Minibinder variants against a Halomonadaceae RNA 2',3'-cyclic phosphodiesterase

The target, RNA 2',3'-cyclic phosphodiesterase from Halomonadaceae: MTVSRRLFFALWPDDTTRRALAAEAQRLAPLCGGYPLPAENMHITLAFLGNVDEARIAPLVALAQAWPALQGEWTLDRLGHFPKPRIVWAGSQASSPELMALDAELWQALARHGFTAPQRDFTPHVSLVRQADRAAPASRLPTPIRWRFDRLALVESQLDNGGSRYRTLACGVD

The starting minibinder, 70 residues long: MDYKEFYKELKKLLKQMSSSEQIHFYITYERISGKELPDNDNISEENFKKFLKLFNKWFGDELREFLAKQ

Folding the sequences together gives this model.
């Protein structure tokens, strides 16, 4: 069979945003009965592609590298819980029009490369706590976190004994 | 192996994926099937086929590895 790699498109936070999210993950983990995700893993997933055959990767790298510098921001102020995967996450009560447009534009480009959008509402979130048996006690972040957009990233997901490892394969224009 | 036992084994594999991968799988399955993914093995054969198709689409390497060990 062909070699394949597990890929997704994402946004990575700047250091200030990463530290704020990591601090929240540390605070929330014992309250939710789980473990904080590592600071270096904090991200927004825009498009998950699954296992992608090696031959199809170079066009995706080129797509990412050519993607224009991003504009806009997202203010995270909400906490949620996905009970099945046992994840506590940060998100927003109000949508970010820029983030919604980016997601739609990305899927339009991906469709031209043979990747079909999953026919879902885009619900942007940042995972904070894994193995979270309970939701957070409050539904709001104590202090909203502002995430200024930077570059689109194409990311490879690998699993090892220590959990998920992510490797950026390509980034868009600064 | 019957499909319910197969479903249980594939759920174990799904739980080994990253948080992001699991979340996207649950959301997408729900849209395709109109049902939440059951925690137990009480899944209809029709819905198991939808589960398996999605699992193969996104985690086909892991599925092939699992089948090779059977």
């Amino acid at each position: 069979m062909t070699v394949s790699r597990r890929l997704f498109f994402a946004l990575w936070p700047d250091d200030t945003t990463r530290r704020a999210l990591a601090a929240e993950a540390q605070r929330l983990a014992p309250l939710c009965g789980g473990y904080p995700l590592p600071a270096e893993n904090m991200h927004i997933t825009l498009a998950f592609l699954g296992n992608v055959d090696e031959a199809r990767i170079a066009p995706l790298v080129a797509l990412a590298q050519a993607w224009p510098a991003l504009q806009g921001e997202w203010t995270l102020d909400r906490l949620g819980h996905f009970p099945k995967p046992r994840i506590v996450w940060a998100g927003s009560q109000a949508s970010s029009p820029e983030l919604m447009a980016l997601d739609a534009e990305l899927w339009q480009a991906l469709a031209r490369h043979g990747f079909t959008a999953p026919q879902r509402d885009f619900t942007p979130h940042v995972s904070l706590v894994r193995q979270a048996d309970r939701a957070a006690p409050a539904s709001r972040l104590p202090t909203p976190i502002r995430w200024r957009f930077d570059r689109l990233a194409l990311v490879e997901s690998q699993l090892d004994n220590g959990g998920s490892r992510y490797r950026t394969l390509a980034c868009g224009v600064d | 192996m019957d499909y319910k036992e197969f479903y249980k084994e594939l759920k174990k594999l799904l739980k080994q994926m990253s948080s992001s991968e699991q979340i996207h799988f649950y959301i997408t399955y729900e849209r395709i099937s109109g049902k939440e993914l059951p925690d137990n093995d009480n899944i209809s054969e029709e819905n198991f086929k939808k589960f398996l198709k999605l699992f193969n689409k996104w985690f086909g390497d892991e599925l092939r590895e699992f089948l090779a060990k059977q």

The site spanned strands carrying the target's Arg6, Phe48, Asn51 and Phe82, and loops carrying its Lys84 and Arg120. The binder's second helix lay across it, with Ile23 against the target's Phe82, Pro85, Ile87 and His125. The following loop met target Lys84, and the third helix covered target Arg6, Phe48 and Asn51.

Nothing was measured in a lab, and every structure and outcome here was computed. Each variant was made from the best design so far, the incumbent, and compared with it. All swaps were in the binder.

Swapping methionine 17 to tyrosine gave a binder predicted to be on par with the incumbent. This loop methionine had only grazed the target's Arg6 and Leu159. The ring settled against Arg6, but binder His24 lost its contact with target Phe48 and binder Arg31 lost a hydrogen bond, so gains and losses may have cancelled. The swap was not kept.

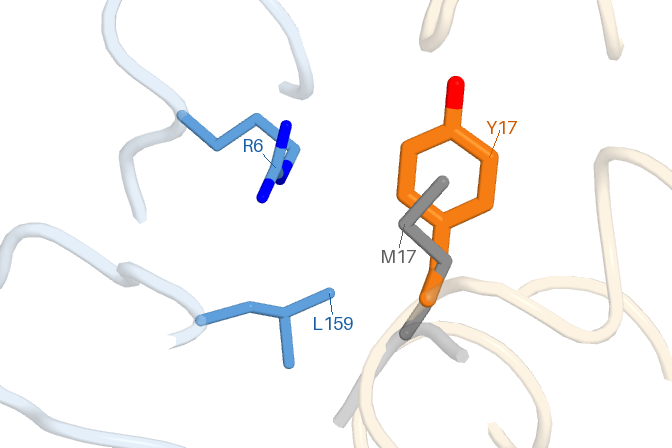
Methionine 17 to tyrosine near Arg6 and Leu159, with the old side chain gray, the new one orange and target residues blue. These views use one predicted model apiece and draw its polar contacts as dashes; a bond that most other predictions lack is treated as absent in the text.

With histidine 24 to valine and aspartate 61 to asparagine together, the incumbent was expected to be outperformed. In the second helix, Val24 kept the histidine's contact with target Phe48 and gave up Thr45. In the third, Asn61 still hydrogen-bonded to target Ser4, added a bond to its backbone and rested against target Asn51. Valine suits an aromatic neighbour, and an amide can donate hydrogen bonds where a carboxylate cannot, but neither swap was tried alone. Both were carried forward.

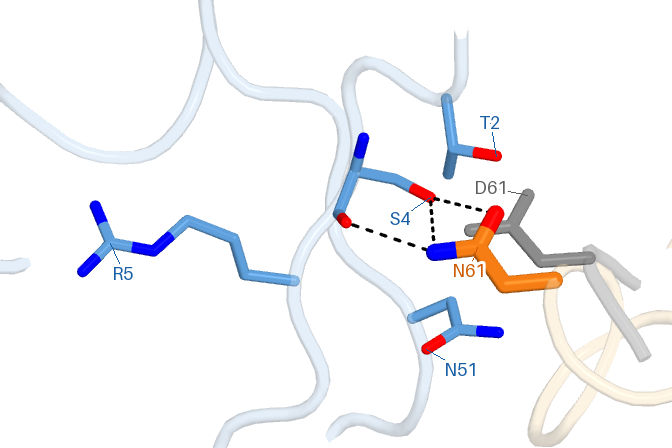
Aspartate 61 to asparagine, with the target's Thr2, Ser4, Arg5 and Asn51.

On the prediction, lysine 57 to glutamate left binding about the same. Both side chains sat in the third helix and merely brushed the target near Asn51, which probably explains why reversing the charge mattered so little. The incumbent stayed.

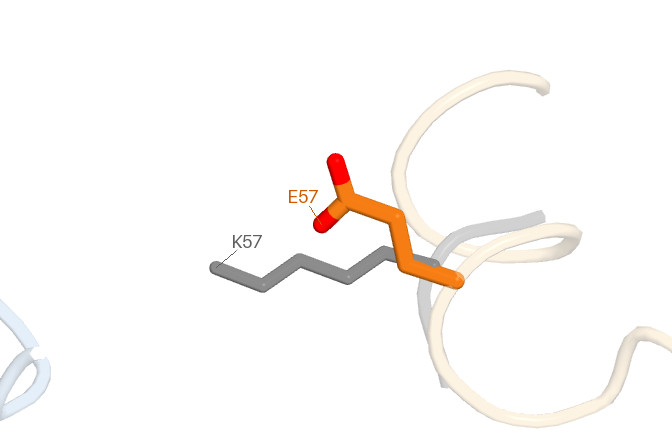
Lysine 57 to glutamate, with no target residue close enough to be drawn.

Tyrosine 26 to alanine produced a binder predicted to be looser than the incumbent. From the second helix, the tyrosine had lain against the target's Lys84 and Pro85, whereas alanine made no lasting contact. A ring can cover a proline and the hydrocarbon stem of a lysine, and a few new contacts elsewhere apparently did not replace that cover. Tyr26 was retained.

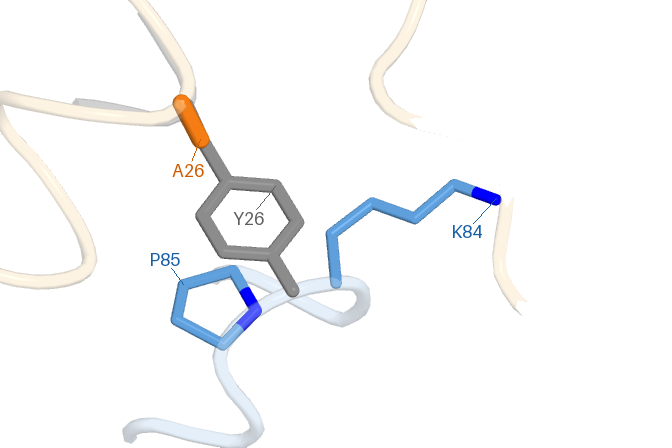
Tyrosine 26 to alanine, with the target's Lys84 and Pro85.

Pairing methionine 17 to isoleucine with asparagine 61 to histidine left the incumbent the far better binder in the model. Met17 had hardly touched the target, while Asn61 had hydrogen-bonded to target Ser4. The variant could not be placed reliably, so there were no new contacts to explain the drop or assign it to either swap. Both were discarded.

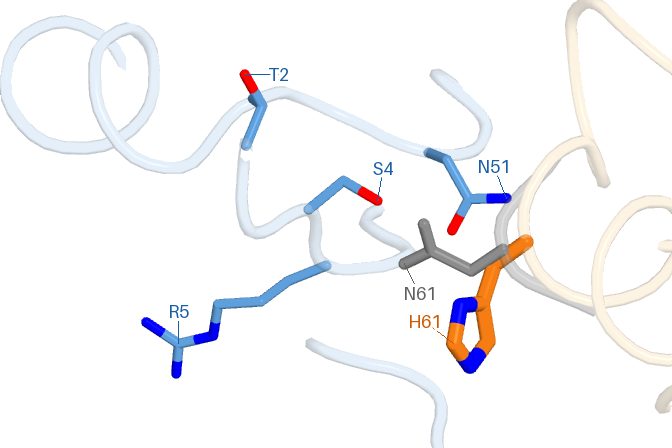
Asparagine 61 to histidine, with the target's Thr2, Ser4, Arg5 and Asn51.

Arginine 31 to leucine with glutamate 62 to alanine was computed to make no real difference to binding. In the second helix, Leu31 still touched target Arg120 but lost the arginine's contacts with Pro118 and Gln119. In the third, Ala62 gave up a salt bridge to target Arg6 and a hydrogen bond to Asn51. New bonds to Asn51 from the backbone of binder Gly60 and Asn61 may have compensated. Neither swap was adopted.

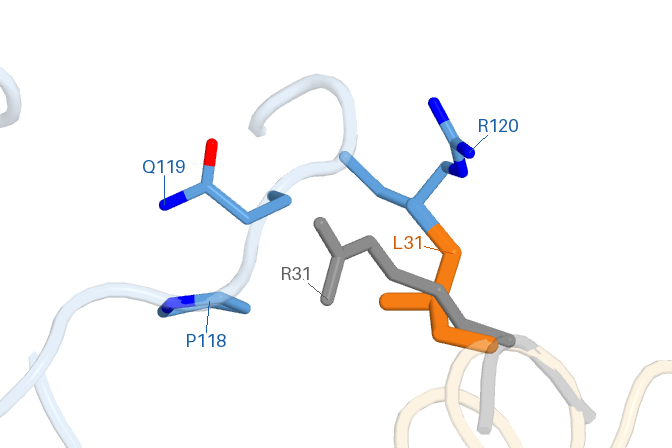
Arginine 31 to leucine, with the target's Pro118, Gln119 and Arg120.

Glutamate 21 to aspartate gave a binder predicted to be far looser than the incumbent. This second-helix glutamate had lain against the target's Arg6 and Phe48, forming a salt bridge with Arg6 and a hydrogen bond with Ser157. The variant had no dependable binding position. Aspartate keeps the charge but is one carbon shorter, so reach probably mattered. Glu21 stayed.

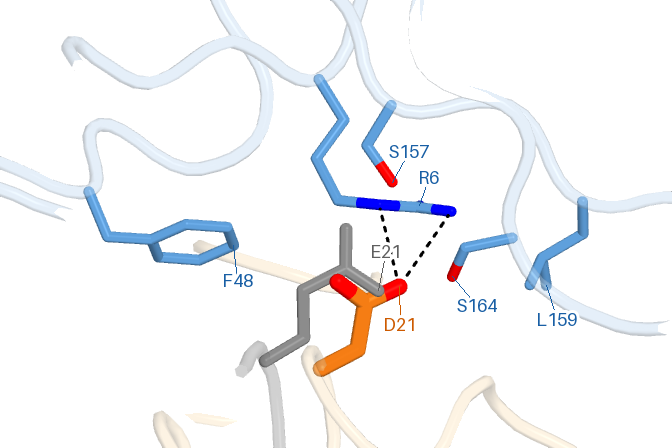
Glutamate 21 to aspartate, with the target's Arg6, Phe48, Ser157, Leu159 and Ser164.

Against glutamate 21 to asparagine, the incumbent was expected to remain the better binder. Asn21 touched target Phe48 but lost Arg6 and Ser157, as might happen to a short, neutral side chain. The drop was smaller than with aspartate, perhaps because an amide that cannot reach its partners costs less than a stranded charge. This swap was also set aside.

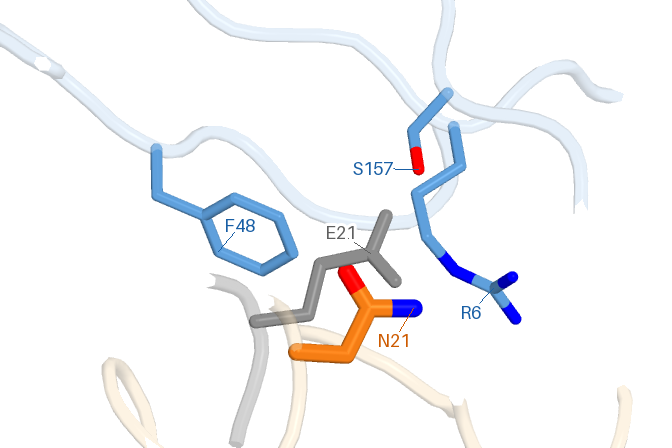
Glutamate 21 to asparagine, with the target's Arg6, Phe48 and Ser157.

By the prediction, aspartate 39 to glutamine plus glutamate 62 to asparagine made binding much weaker. The pair removed two charges that had formed salt bridges, from loop residue Asp39 to target Lys84 and from Glu62 to target Arg6, and no trustworthy complex emerged. The earlier tolerance of Ala62 cast some suspicion on position 39, but that swap was never isolated. The incumbent stood.

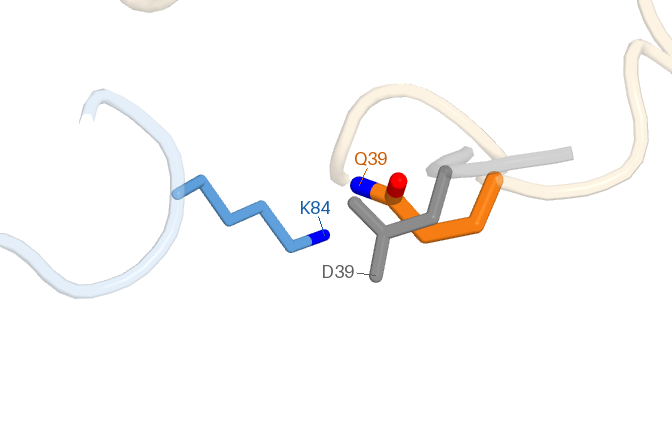
Aspartate 39 to glutamine, with the target's Lys84.

Glutamate 21 to lysine with glutamate 62 to tryptophan yielded a binder modelled as far looser than the incumbent. Both glutamates had paired with target Arg6, and the variant found no convincing position. A lysine facing that arginine would probably be repelled, though the bulky tryptophan may also have contributed. Neither was kept.

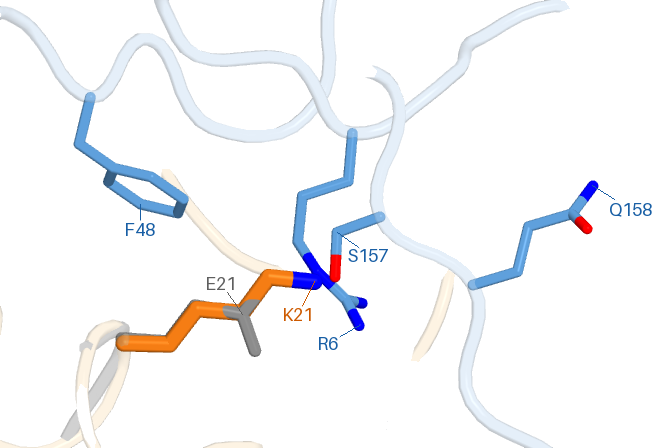
Glutamate 21 to lysine, laid onto the earlier design's pose, with the target's Arg6, Phe48, Ser157 and Gln158.

After arginine 31 to tryptophan and tryptophan 58 to lysine, the incumbent was expected to be much the better binder. Arg31 had met the target's loop from Pro118 to Arg120, and Trp58, in the third helix, had covered target Phe48 and Gly50. The variant's placement was too uncertain to read. Trading a ring for a charge on that nonpolar patch was a plausible cause, but the swaps could not be separated, and both were dropped.

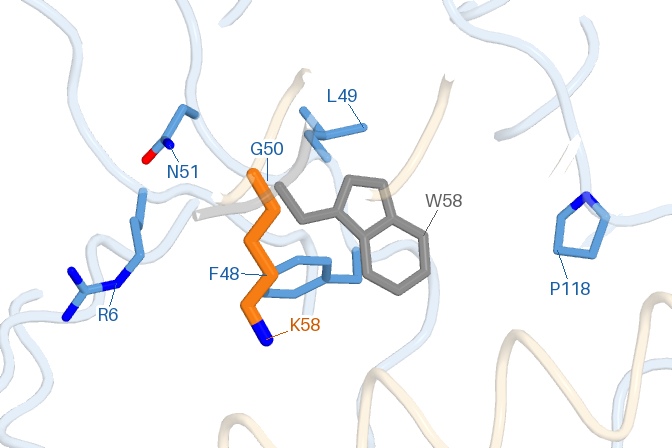
Tryptophan 58 to lysine, with the target's Arg6, Phe48, Gly50, Asn51 and Pro118.

Tryptophan 58 to tyrosine, on its own, was predicted to strengthen binding. Tyrosine still covered target Phe48 and Gly50 and kept the backbone-to-backbone hydrogen bond with Asn51, though a second bond to Asn51 disappeared. The smaller ring may have fitted more comfortably, but the contacts did not explain the gain. This variant became the incumbent.

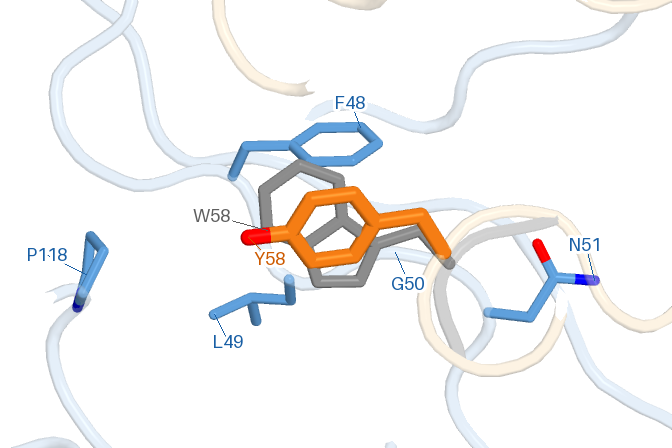
Tryptophan 58 to tyrosine, with the target's Phe48, Leu49, Gly50, Asn51 and Pro118.

Asparagine 61 to leucine gave a binder computed to be level with the incumbent. Leucine lost both hydrogen bonds to target Ser4 and only skimmed Ser4 and Asn51. This suggested that the bonds were worth little here, perhaps because water could replace them. Asn61 remained.

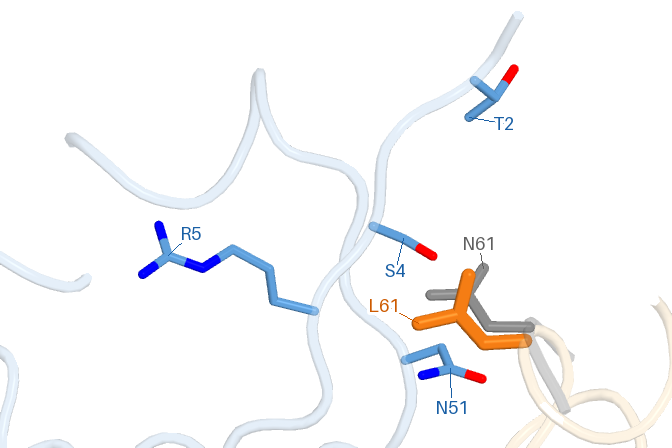
Asparagine 61 to leucine, with the target's Thr2, Ser4, Arg5 and Asn51.

With glutamate 36 to aspartate, the incumbent was expected to be roughly matched. The loop glutamate had rested against target Lys84, and the shorter aspartate scarcely reached it. Binder Asp39 still supplied the salt bridge to that lysine, which may have made this contact dispensable. The swap was not taken up.

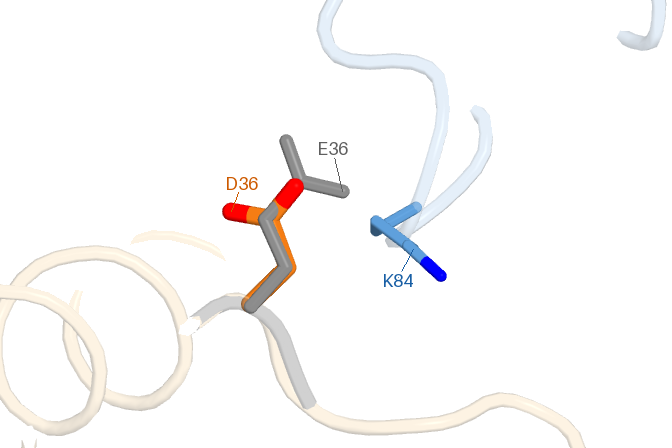
Glutamate 36 to aspartate, with the target's Lys84.

On the prediction, methionine 17 to phenylalanine made binding stronger. The ring lay against both Arg6 and Leu159 of the target, which methionine had only grazed. Binder Glu21 gained a hydrogen bond to target Ser164, and binder Glu62 reached Leu159. Tyrosine had engaged Arg6 alone, so a ring without a hydroxyl may suit the leucine better, although tyrosine was tried in an earlier design. Phe17 was carried forward.

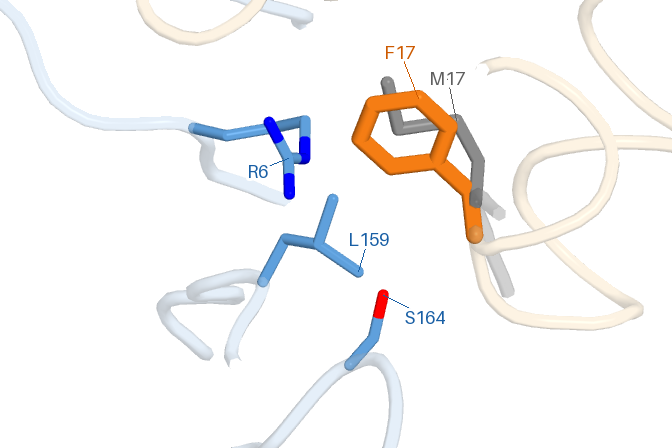
Methionine 17 to phenylalanine, with the target's Arg6, Leu159 and Ser164.

Threonine 28 to aspartate gave a binder predicted to be tighter than the incumbent. The second-helix threonine had been at the edge of contact with target Arg120, and aspartate formed a salt bridge with it. Giving that positive charge a partner, with no other contact lost, probably accounted for the gain. The swap was kept.

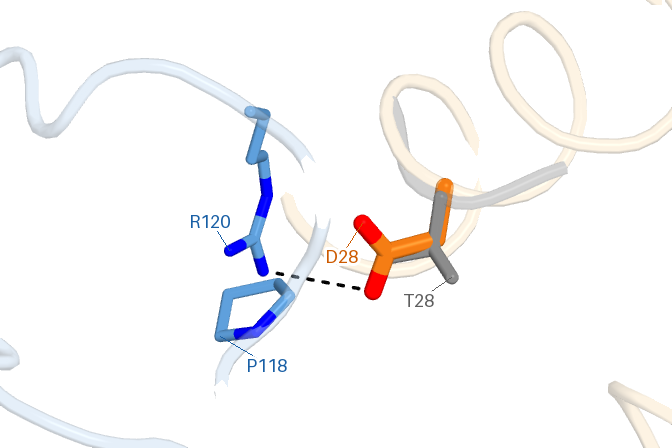
Threonine 28 to aspartate, with the target's Pro118 and Arg120.

The best design overall carried Phe17, Val24, Asp28, Tyr58 and Asn61. It was predicted to bind far better than the start, with a confidently modelled interface.

Its sequence: MDYKEFYKELKKLLKQFSSSEQIVFYIDYERISGKELPDNDNISEENFKKFLKLFNKYFGNELREFLAKQ

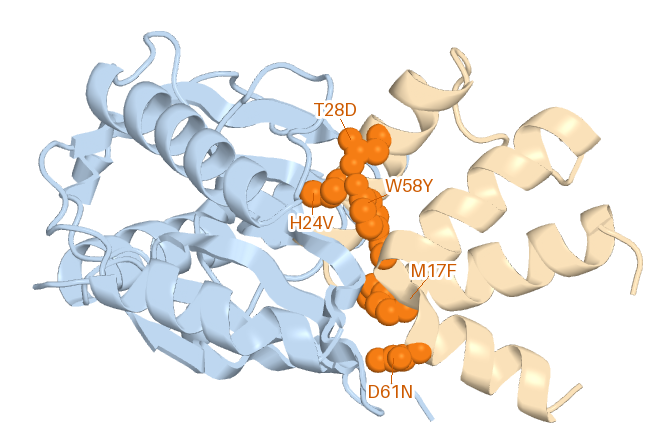
The whole final complex, with the target pale blue, the binder pale orange and the side chains that differ from the start as orange spheres.

The predictions favored acidic side chains facing the target's positive charges, set among rings and other nonpolar groups. The clearest need was glutamate at binder position 21, long enough to reach target Arg6 and Ser157. Aspartate at 28 suited target Arg120, and aspartate at 39 paired with Lys84, though its role was not tested alone. Among rings, they favored phenylalanine at 17 against target Arg6 and Leu159, tyrosine at 26 over Lys84 and Pro85, and tyrosine at 58 against Phe48. Binder Val24, introduced together with Asn61, also met Phe48, and Ile23 held its broad contact around target Phe82 without ever being varied.

Binder positions 31, 36, 57, 61 and 62 each tolerated at least one swap, 31 and 62 as a pair. The predictions argued against shortening or neutralizing Glu21 and against removing the ring at 26. On the weaker evidence of paired swaps, they also discouraged lysine at 21 or 58, isoleucine at 17 with histidine at 61, and losing the acids at 39 and 62 together.